# Tuning a minibinder against a Fusarium peroxiredoxin domain protein

The target was the peroxiredoxin C-terminal domain-containing protein from Fusarium, or possibly one domain of it.

Target sequence: MISQEDLDNIAEKGIAFIIRSVFVIDPSKKIRLTMMYPASAGRNSAEVLRAIDSLQTGDKKGVVTPINWQVGDDVIVPPSVSTEDAEKKFGNVREVKPYWRFTKA

Starting binder: SLNVVRINVEMGDGWPVVFPQADPNMSVEEMEAEARREAEELARLLRRRYKIPVRLTARVYDVPLHQ

Co-folded model of the target and the binder:
């Protein structure tokens, strides 16, 4: 469980740049994602949600989300997973290259 | 020193999203209101997407400037 003191320390990292920041932290107190914006740029809550969905999908299904991923799009099979194991786990695997393989989330 | 406003958006399973903000050209009240509006919108989206409780907490504190 993350403490209030831990959250204060994380916020202070954002202040070092005099900027707007977003920190996404998991239950094990690991920072999973940071976003840093200049003072002139508004943060985007829809993008924060999309990023959380991406992290949740990766954690739950053992996949990687590609560039411009939206919920419902295909995902990438991690390099550490063989095509054989990926087919057992996900069913359908579409191979563009041996190192670039897609499946449905 | 520099005033910091931090809004935490906490999903029920302990995934906090932290929104720190520091702008020397804004009052603490302006910063808190802006950060709260952003955090409330994220909370609304999270509640709808995940169907879980989401809590907001706010902190204000000073950080020394050194250089």
């Amino acid at each position: 469980m993350i403490s209030q003191e831990d959250l204060d320390n994380i916020a202070e990292k954002g202040i070092a740049f005099i900027i707007r920041s977003v920190f996404v932290i998991d239950p094990s107190k690991k920072i999973r994602l940071t976003m840093m914006y200049p003072a002139s740029a508004g943060r985007n809550s829809a993008e924060v949600l999309r990023a959380i969905d991406s992290l949740q999908t990766g954690d739950k299904k053992g996949v990687v989300t590609p560039i411009n991923w939206q919920v419902g799009d295909d995902v990438i099979v991690p390099p550490s997973v063989s095509t054989e194991d990926a087919e057992k786990k996900f069913g359908n695997v579409r191979e563009v290259k041996p190192y670039w393989r897609f499946t449905k989330a | 020193s520099l005033n910091v406003v931090r809004i935490n958006v906490e999903m029920g399973d302990g995934w906090p999203v932290v929104f720190p903000q520091a702008d020397p050209n804004m009052s603490v009240e302006e910063m808190e209101a802006e950060a709260r509006r952003e955090a409330e919108e994220l909370a609304r989206l999270l509640r709808r997407r995940y169907k879980i409780p989401v809590r907001l907490t706010a902190r204000v504190y000073d950080v020394p400037l050194h250089q």

The structures and binding effects described here may be plausible, but all were predicted and none was measured.

## The helix and the first strand

The opening round, L42D, scored far below the starting design, which remained the incumbent. In the binder's helix, L42 had rested against the target's V48 and L49; with aspartate there, the binder could not be placed reliably. Burying a carboxylate against two hydrocarbon side chains probably cost too much.

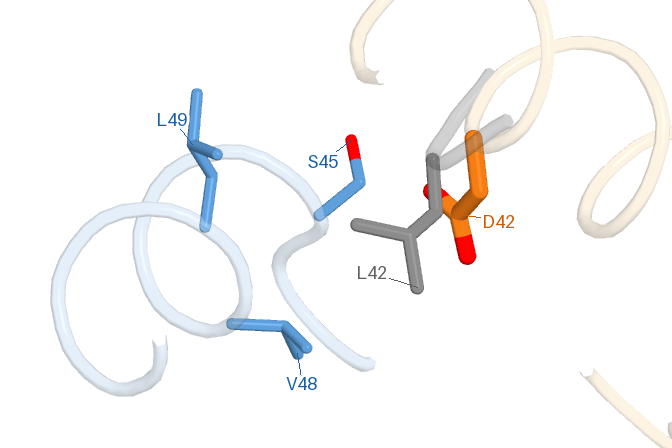
L42D laid onto the earlier pose, with the old side chain in gray, the new one in orange and target residues S45, V48 and L49 in blue. Here and below, any dashes link polar atoms that lie close in one sampled model; the text counts only contacts that most of the models share.

R6L scored above the starting design and became the incumbent. On the first strand, R6 had touched target L7 and A11 and formed a salt bridge with target D8, whereas leucine made no consistent contact. Elsewhere, binder L2 and V4 gained contacts with target I15 and I18, and target R20 traded a hydrogen bond from binder Q21 for a salt bridge with binder E38. The benefit may have been indirect, since the local contacts did not explain it.

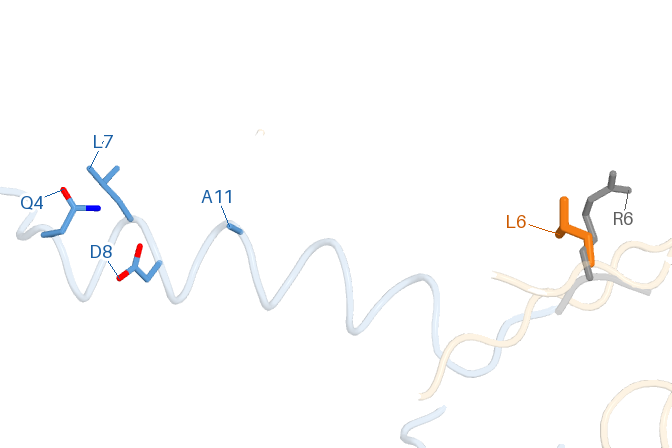
R6L beside target Q4, L7, D8 and A11.

## Along the second strand

Q21E came in below the new incumbent. Glutamine had hydrogen-bonded to target R43, and glutamate formed salt bridges with both that arginine and R20. However, the backbone hydrogen bonds from binder P20 and A22 to target S21 and I19 disappeared, as did binder Y50's contact with target I52. Pairing the charges may have pulled the strand out of alignment.

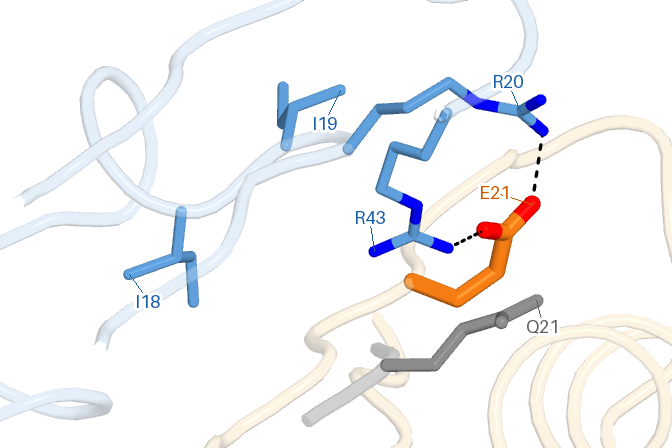
Q21E with target I18, I19, R20 and R43.

The next round, G14S/F19Y, scored far below the incumbent. Binder G14 had only grazed target I25, D26 and P27, while binder F19 lay against target V22 and R43. The variant had no dependable bound arrangement. Serine might have restricted the backbone, or tyrosine's hydroxyl might have crowded a snug site, but neither mutation was tested alone.

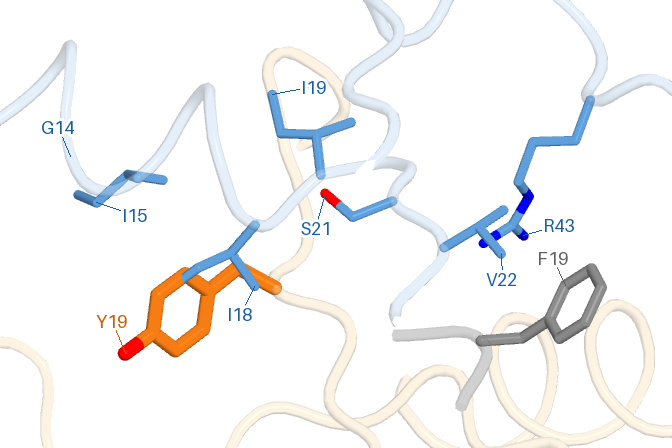
F19Y laid onto the earlier pose, near target S21, V22 and R43.

## The helix face

With Y50L, the design fell far below the incumbent. Tyrosine had leaned on target I52 and hydrogen-bonded to target D53; leucine, shorter and without a hydroxyl, scarcely reached D53. Binder M11 picked up contact with target I52, but the backbone bond between binder P20 and target S21 was lost. This site seemed to need tyrosine's reach, its polar tip or both.

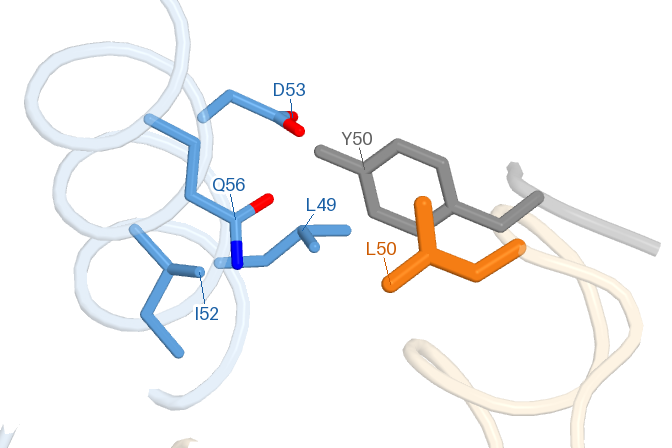
Y50L facing target L49, I52, D53 and Q56.

L45I also scored far below the incumbent. Leucine had sat against target S45 and L49, and its isomer left the binder's placement uncertain. Isoleucine branches closer to the backbone and suits a helix less well, so shape probably mattered here beyond hydrophobicity.

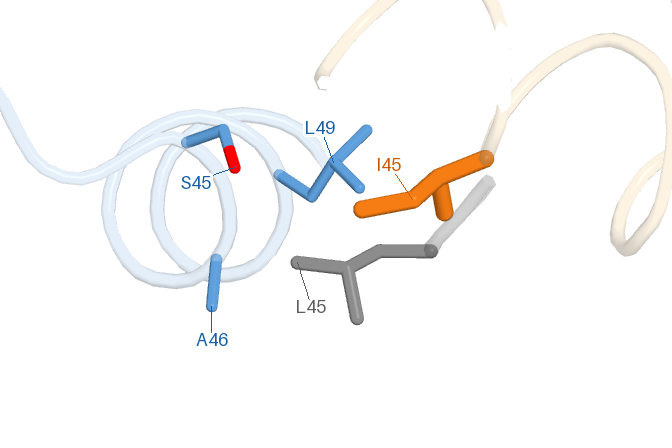
L45I next to target S45, A46 and L49.

At the same position, L45Y landed far below the incumbent too. Leucine's contacts with target S45 and L49 again gave way to an unreliable model of the complex. The ring may have been too bulky, and together these rounds suggested a space closely fitted to leucine.

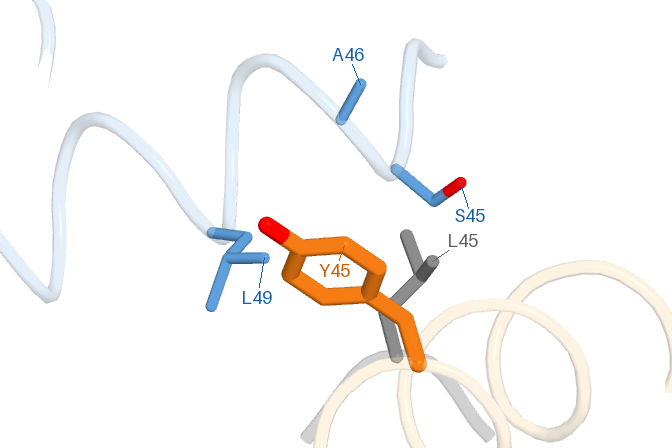
L45Y laid onto the earlier pose, with target S45, A46 and L49.

E41I, a helical turn away, scored far below the incumbent. Both side chains touched target S45. Binder L2 and V17 lost contact with target I15 and V24, while binder Y50 gained a hydrogen bond to target Q56. These modest shifts did not account for so large a drop, although a polar, helix-friendly residue may simply suit the position better.

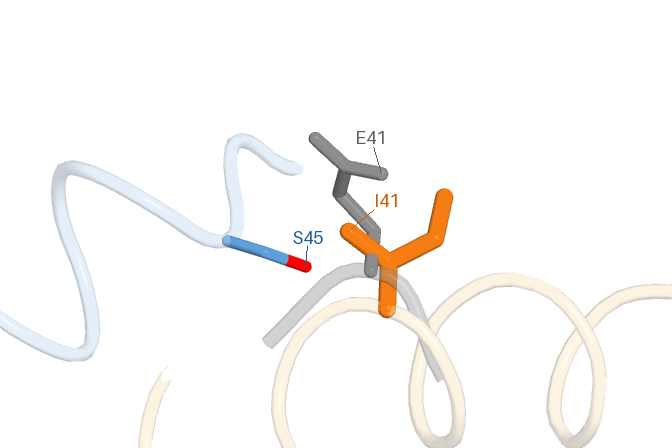
E41I alongside target S45.

## The second strand and its approach

Q21N scored below the incumbent. Asparagine kept the amide but was one carbon shorter, and it only brushed target I19, R20 and R43, without glutamine's hydrogen bond to R43. Binder V4 and Y50 also lost their contacts with target I18 and I52. In this setting, the shorter side chain apparently could not reach its partner.

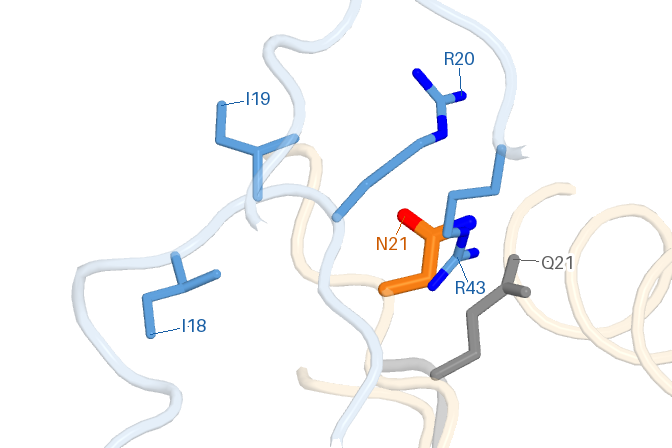
Q21N near target I18, I19, R20 and R43.

The round with Q21I likewise ended below the incumbent. Isoleucine's side chain could not hydrogen-bond to target R43 and hardly met the target at all. Binder E38 and Y50 gained hydrogen bonds to target S45 and Q56, but E38 lost its salt bridge with target R20, and binder V4 parted from target I18. The results at position 21 suggested a preference for an uncharged hydrogen-bond partner for target R43.

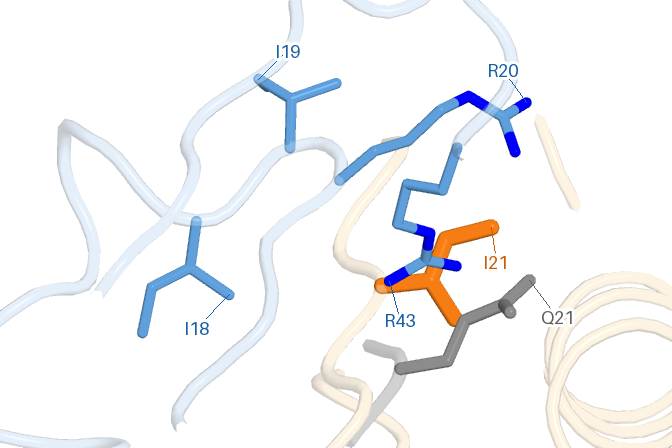
Q21I amid target I18, I19, R20 and R43.

M11Y, on the first strand, placed below the incumbent. Methionine had been only marginally in touch with target I52. Tyrosine settled against it, but binder Y50 lost its own contact there, so the two rings may have competed for one surface. New contacts from binder V18, R59 and Y61 to target L7, Q4 and D8 evidently did not compensate.

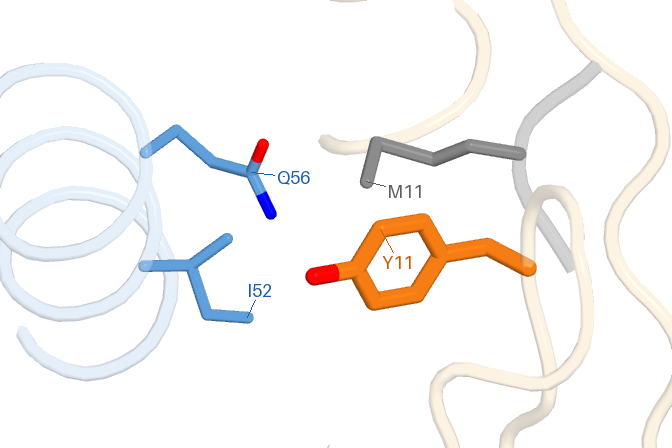
M11Y with target I52 and Q56.

D13N scored about level with the incumbent and was not kept. In this binder loop, aspartate had skimmed target P27, and asparagine skimmed both P27 and Q56. Elsewhere, contacts formed with target L7 and I15, and binder V17 left target V24. The charge seemed to matter little at such a peripheral position.

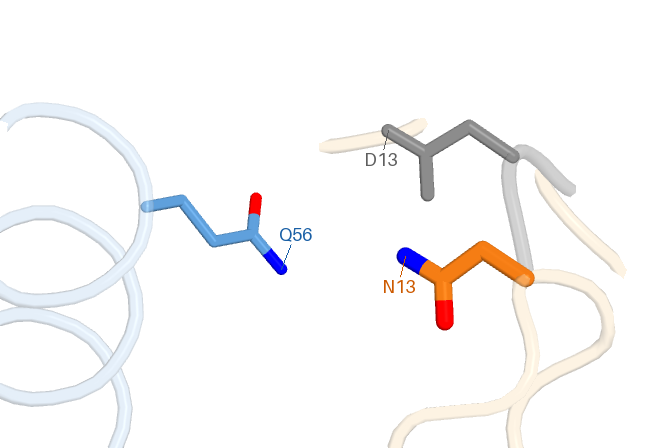
D13N near target Q56.

V18I made no clear difference either, and the incumbent stood. Both residues formed a backbone hydrogen bond with target F23. Isoleucine added side-chain contact with that residue, while binder W15 lost contact with target R32. The backbone pairing, which either residue could supply, was plausibly the main job here.

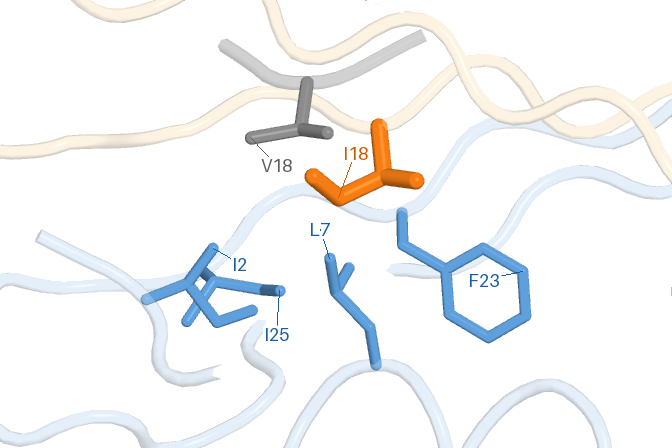
V18I among target I2, L7, F23 and I25.

P16T scored far above the incumbent and was carried forward with R6L. Proline had nestled against target I25 and shared a backbone hydrogen bond with it; threonine kept only the bond. Binder W15 now met target I25, binder V17 switched from target V24 to V48, and binder L42 reached target S45. The backbone bonds from binder P20 and A22 to target S21 and I19 were lost, so contacts alone did not explain the gain. Threonine favors an extended strand, whereas proline constrains the backbone and lacks an amide hydrogen, and the strand may therefore have fitted with less strain.

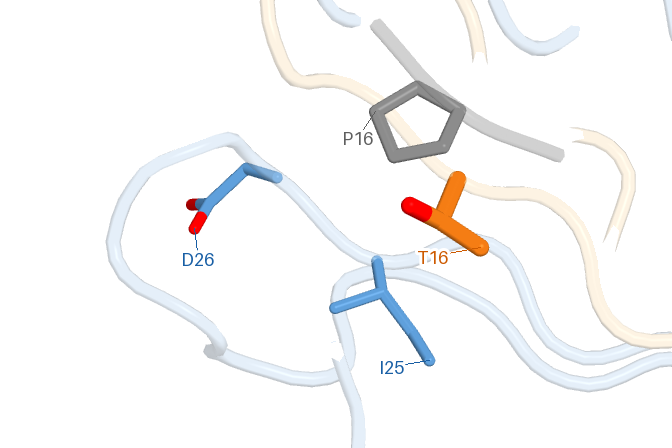
P16T beside target I25 and D26.

P20K/Q21N rose above that design and became the incumbent in turn. Lysine preserved proline's contact with target F23 and its backbone-mediated bond to target R43. It also hydrogen-bonded to the backbone of target I10 and K13, and backbone pairing with target S21 returned. An amino group suits the end of a helix, as found here on the target, where carbonyls lack their usual partners.

This time N21 did hydrogen-bond to target R43. Binder V4 gained contact with target A11, and binder L6 and V18 with target I10, while binder E38 and L42 let go of target R20 and S45. Since Q21N alone had scored below an earlier incumbent, lysine was a tempting explanation, but the background had changed and P20K was never tested alone.

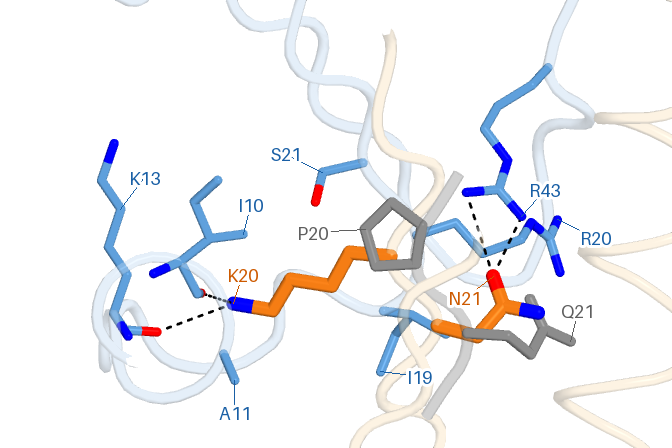
P20K/Q21N with target I10, K13, S21 and R43.

## The third strand and the arginine patch

Y61K scored on a par with the incumbent and was set aside. On the third strand, tyrosine had hydrogen-bonded to target Q4 and D8 and lain against D8 and A11. Lysine kept the A11 contact and formed a salt bridge with D8, apparently an even trade. Binder D23 and E34 gained contacts with target R20, while binder L6 lost target I10.

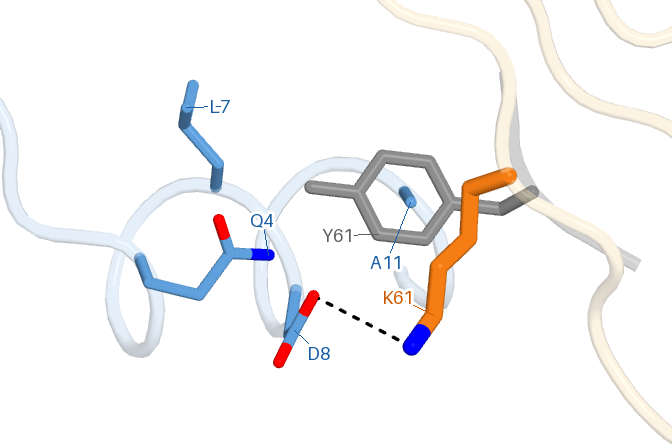
Y61K facing target Q4, L7, D8 and A11.

N8I/Y61F finished neither clearly above nor below the incumbent, which stayed. Isoleucine made firmer contact with target L7 than asparagine had. Phenylalanine gave up tyrosine's hydrogen bonds but covered target L7, D8 and A11, and binder D23 again paired with target R20. The mutations could each have been neutral or could have offset one another.

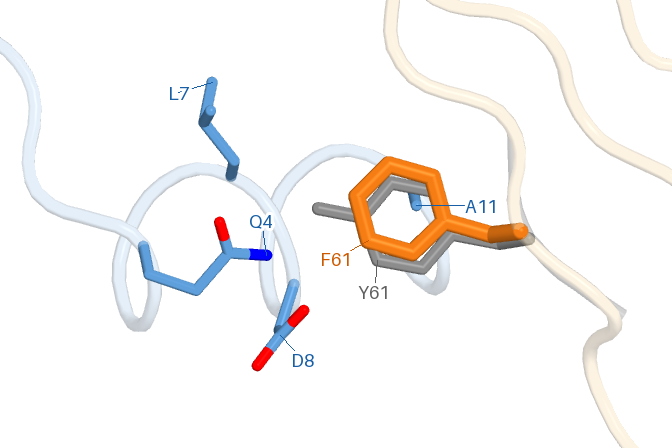
Y61F against target Q4, L7, D8 and A11.

N21S roughly tied the incumbent and was not adopted. Serine retained the hydrogen bond to target R43, consistent with the idea that an uncharged partner sufficed whenever it could reach. Target R43 lost its salt bridge with binder E34 but gained packing from binder E38, and binder D23 and Y50 picked up target R20 and Q56.

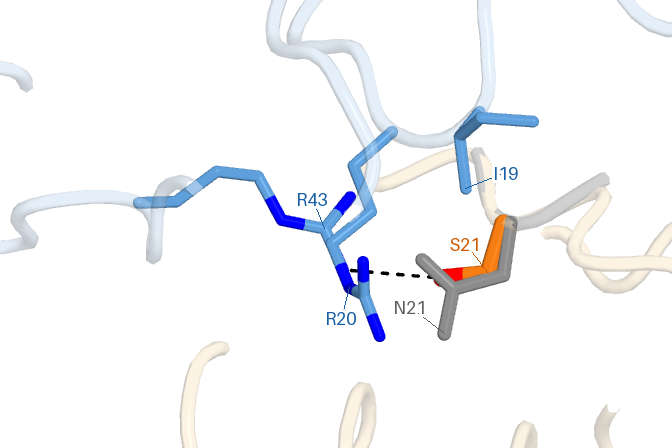
N21S with target I19, R20 and R43.

Y61N also scored about even, leaving the incumbent in place. Asparagine kept a hydrogen bond to target D8 and contact with target A11, but lost the bond to target Q4. The shifts elsewhere matched those of Y61K. An aromatic ring seemed dispensable at this position.

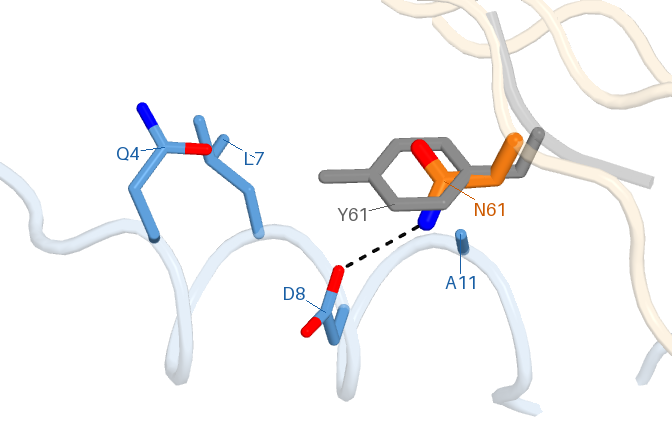
Y61N beside target Q4, L7, D8 and A11.

## The whole interface

The best design carried R6L/P16T/P20K/Q21N. It scored far above the start, and its interface was predicted with confidence.

Final binder: SLNVVLINVEMGDGWTVVFKNADPNMSVEEMEAEARREAEELARLLRRRYKIPVRLTARVYDVPLHQ

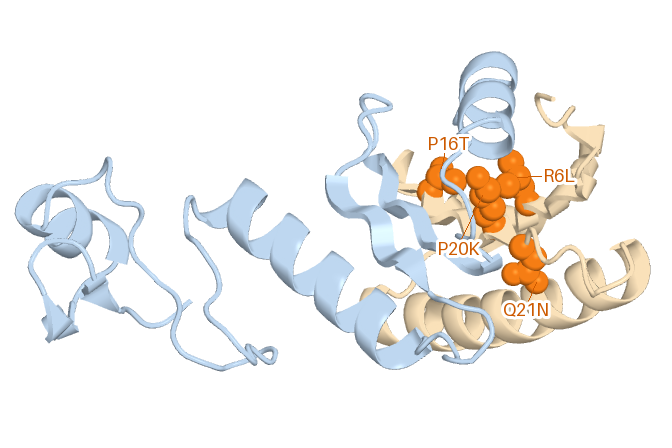
The final complex, with the target in pale blue, the binder in pale orange and the side chains of R6L/P16T/P20K/Q21N as orange spheres.

The predictions favored a binder whose second strand paired with the target's backbone, joining binder positions 16, 18 and 20, and the adjoining loop residue 22, to target I25, F23, S21 and I19. Threonine was preferred to proline at 16, and valine or isoleucine served at 18. Lysine at 20 did well together with a neutral polar residue at 21 that reached target R43. Binder W15 and F19 supplied aromatic packing, though neither was varied alone.

On the binder's helix, the predictions favored leucines at 42 and 45 against target S45, V48 and L49, glutamate at 41, and tyrosine at 50 against target I52 and D53. On the first strand, leucine was preferred to arginine at 6, where it ultimately lay against target L7, I10 and A11. Binder positions 13 and 61 tolerated the changes tried.

The modelled outcomes argued against aspartate at 42, isoleucine at 41 or 45, tyrosine at 11 or 45, leucine at 50, glutamate or isoleucine at 21, and the G14S/F19Y pair. Overall, they favored preserving the helix face and refining the strands, and an extra salt bridge or hydrophobic contact was no guarantee of stronger predicted binding.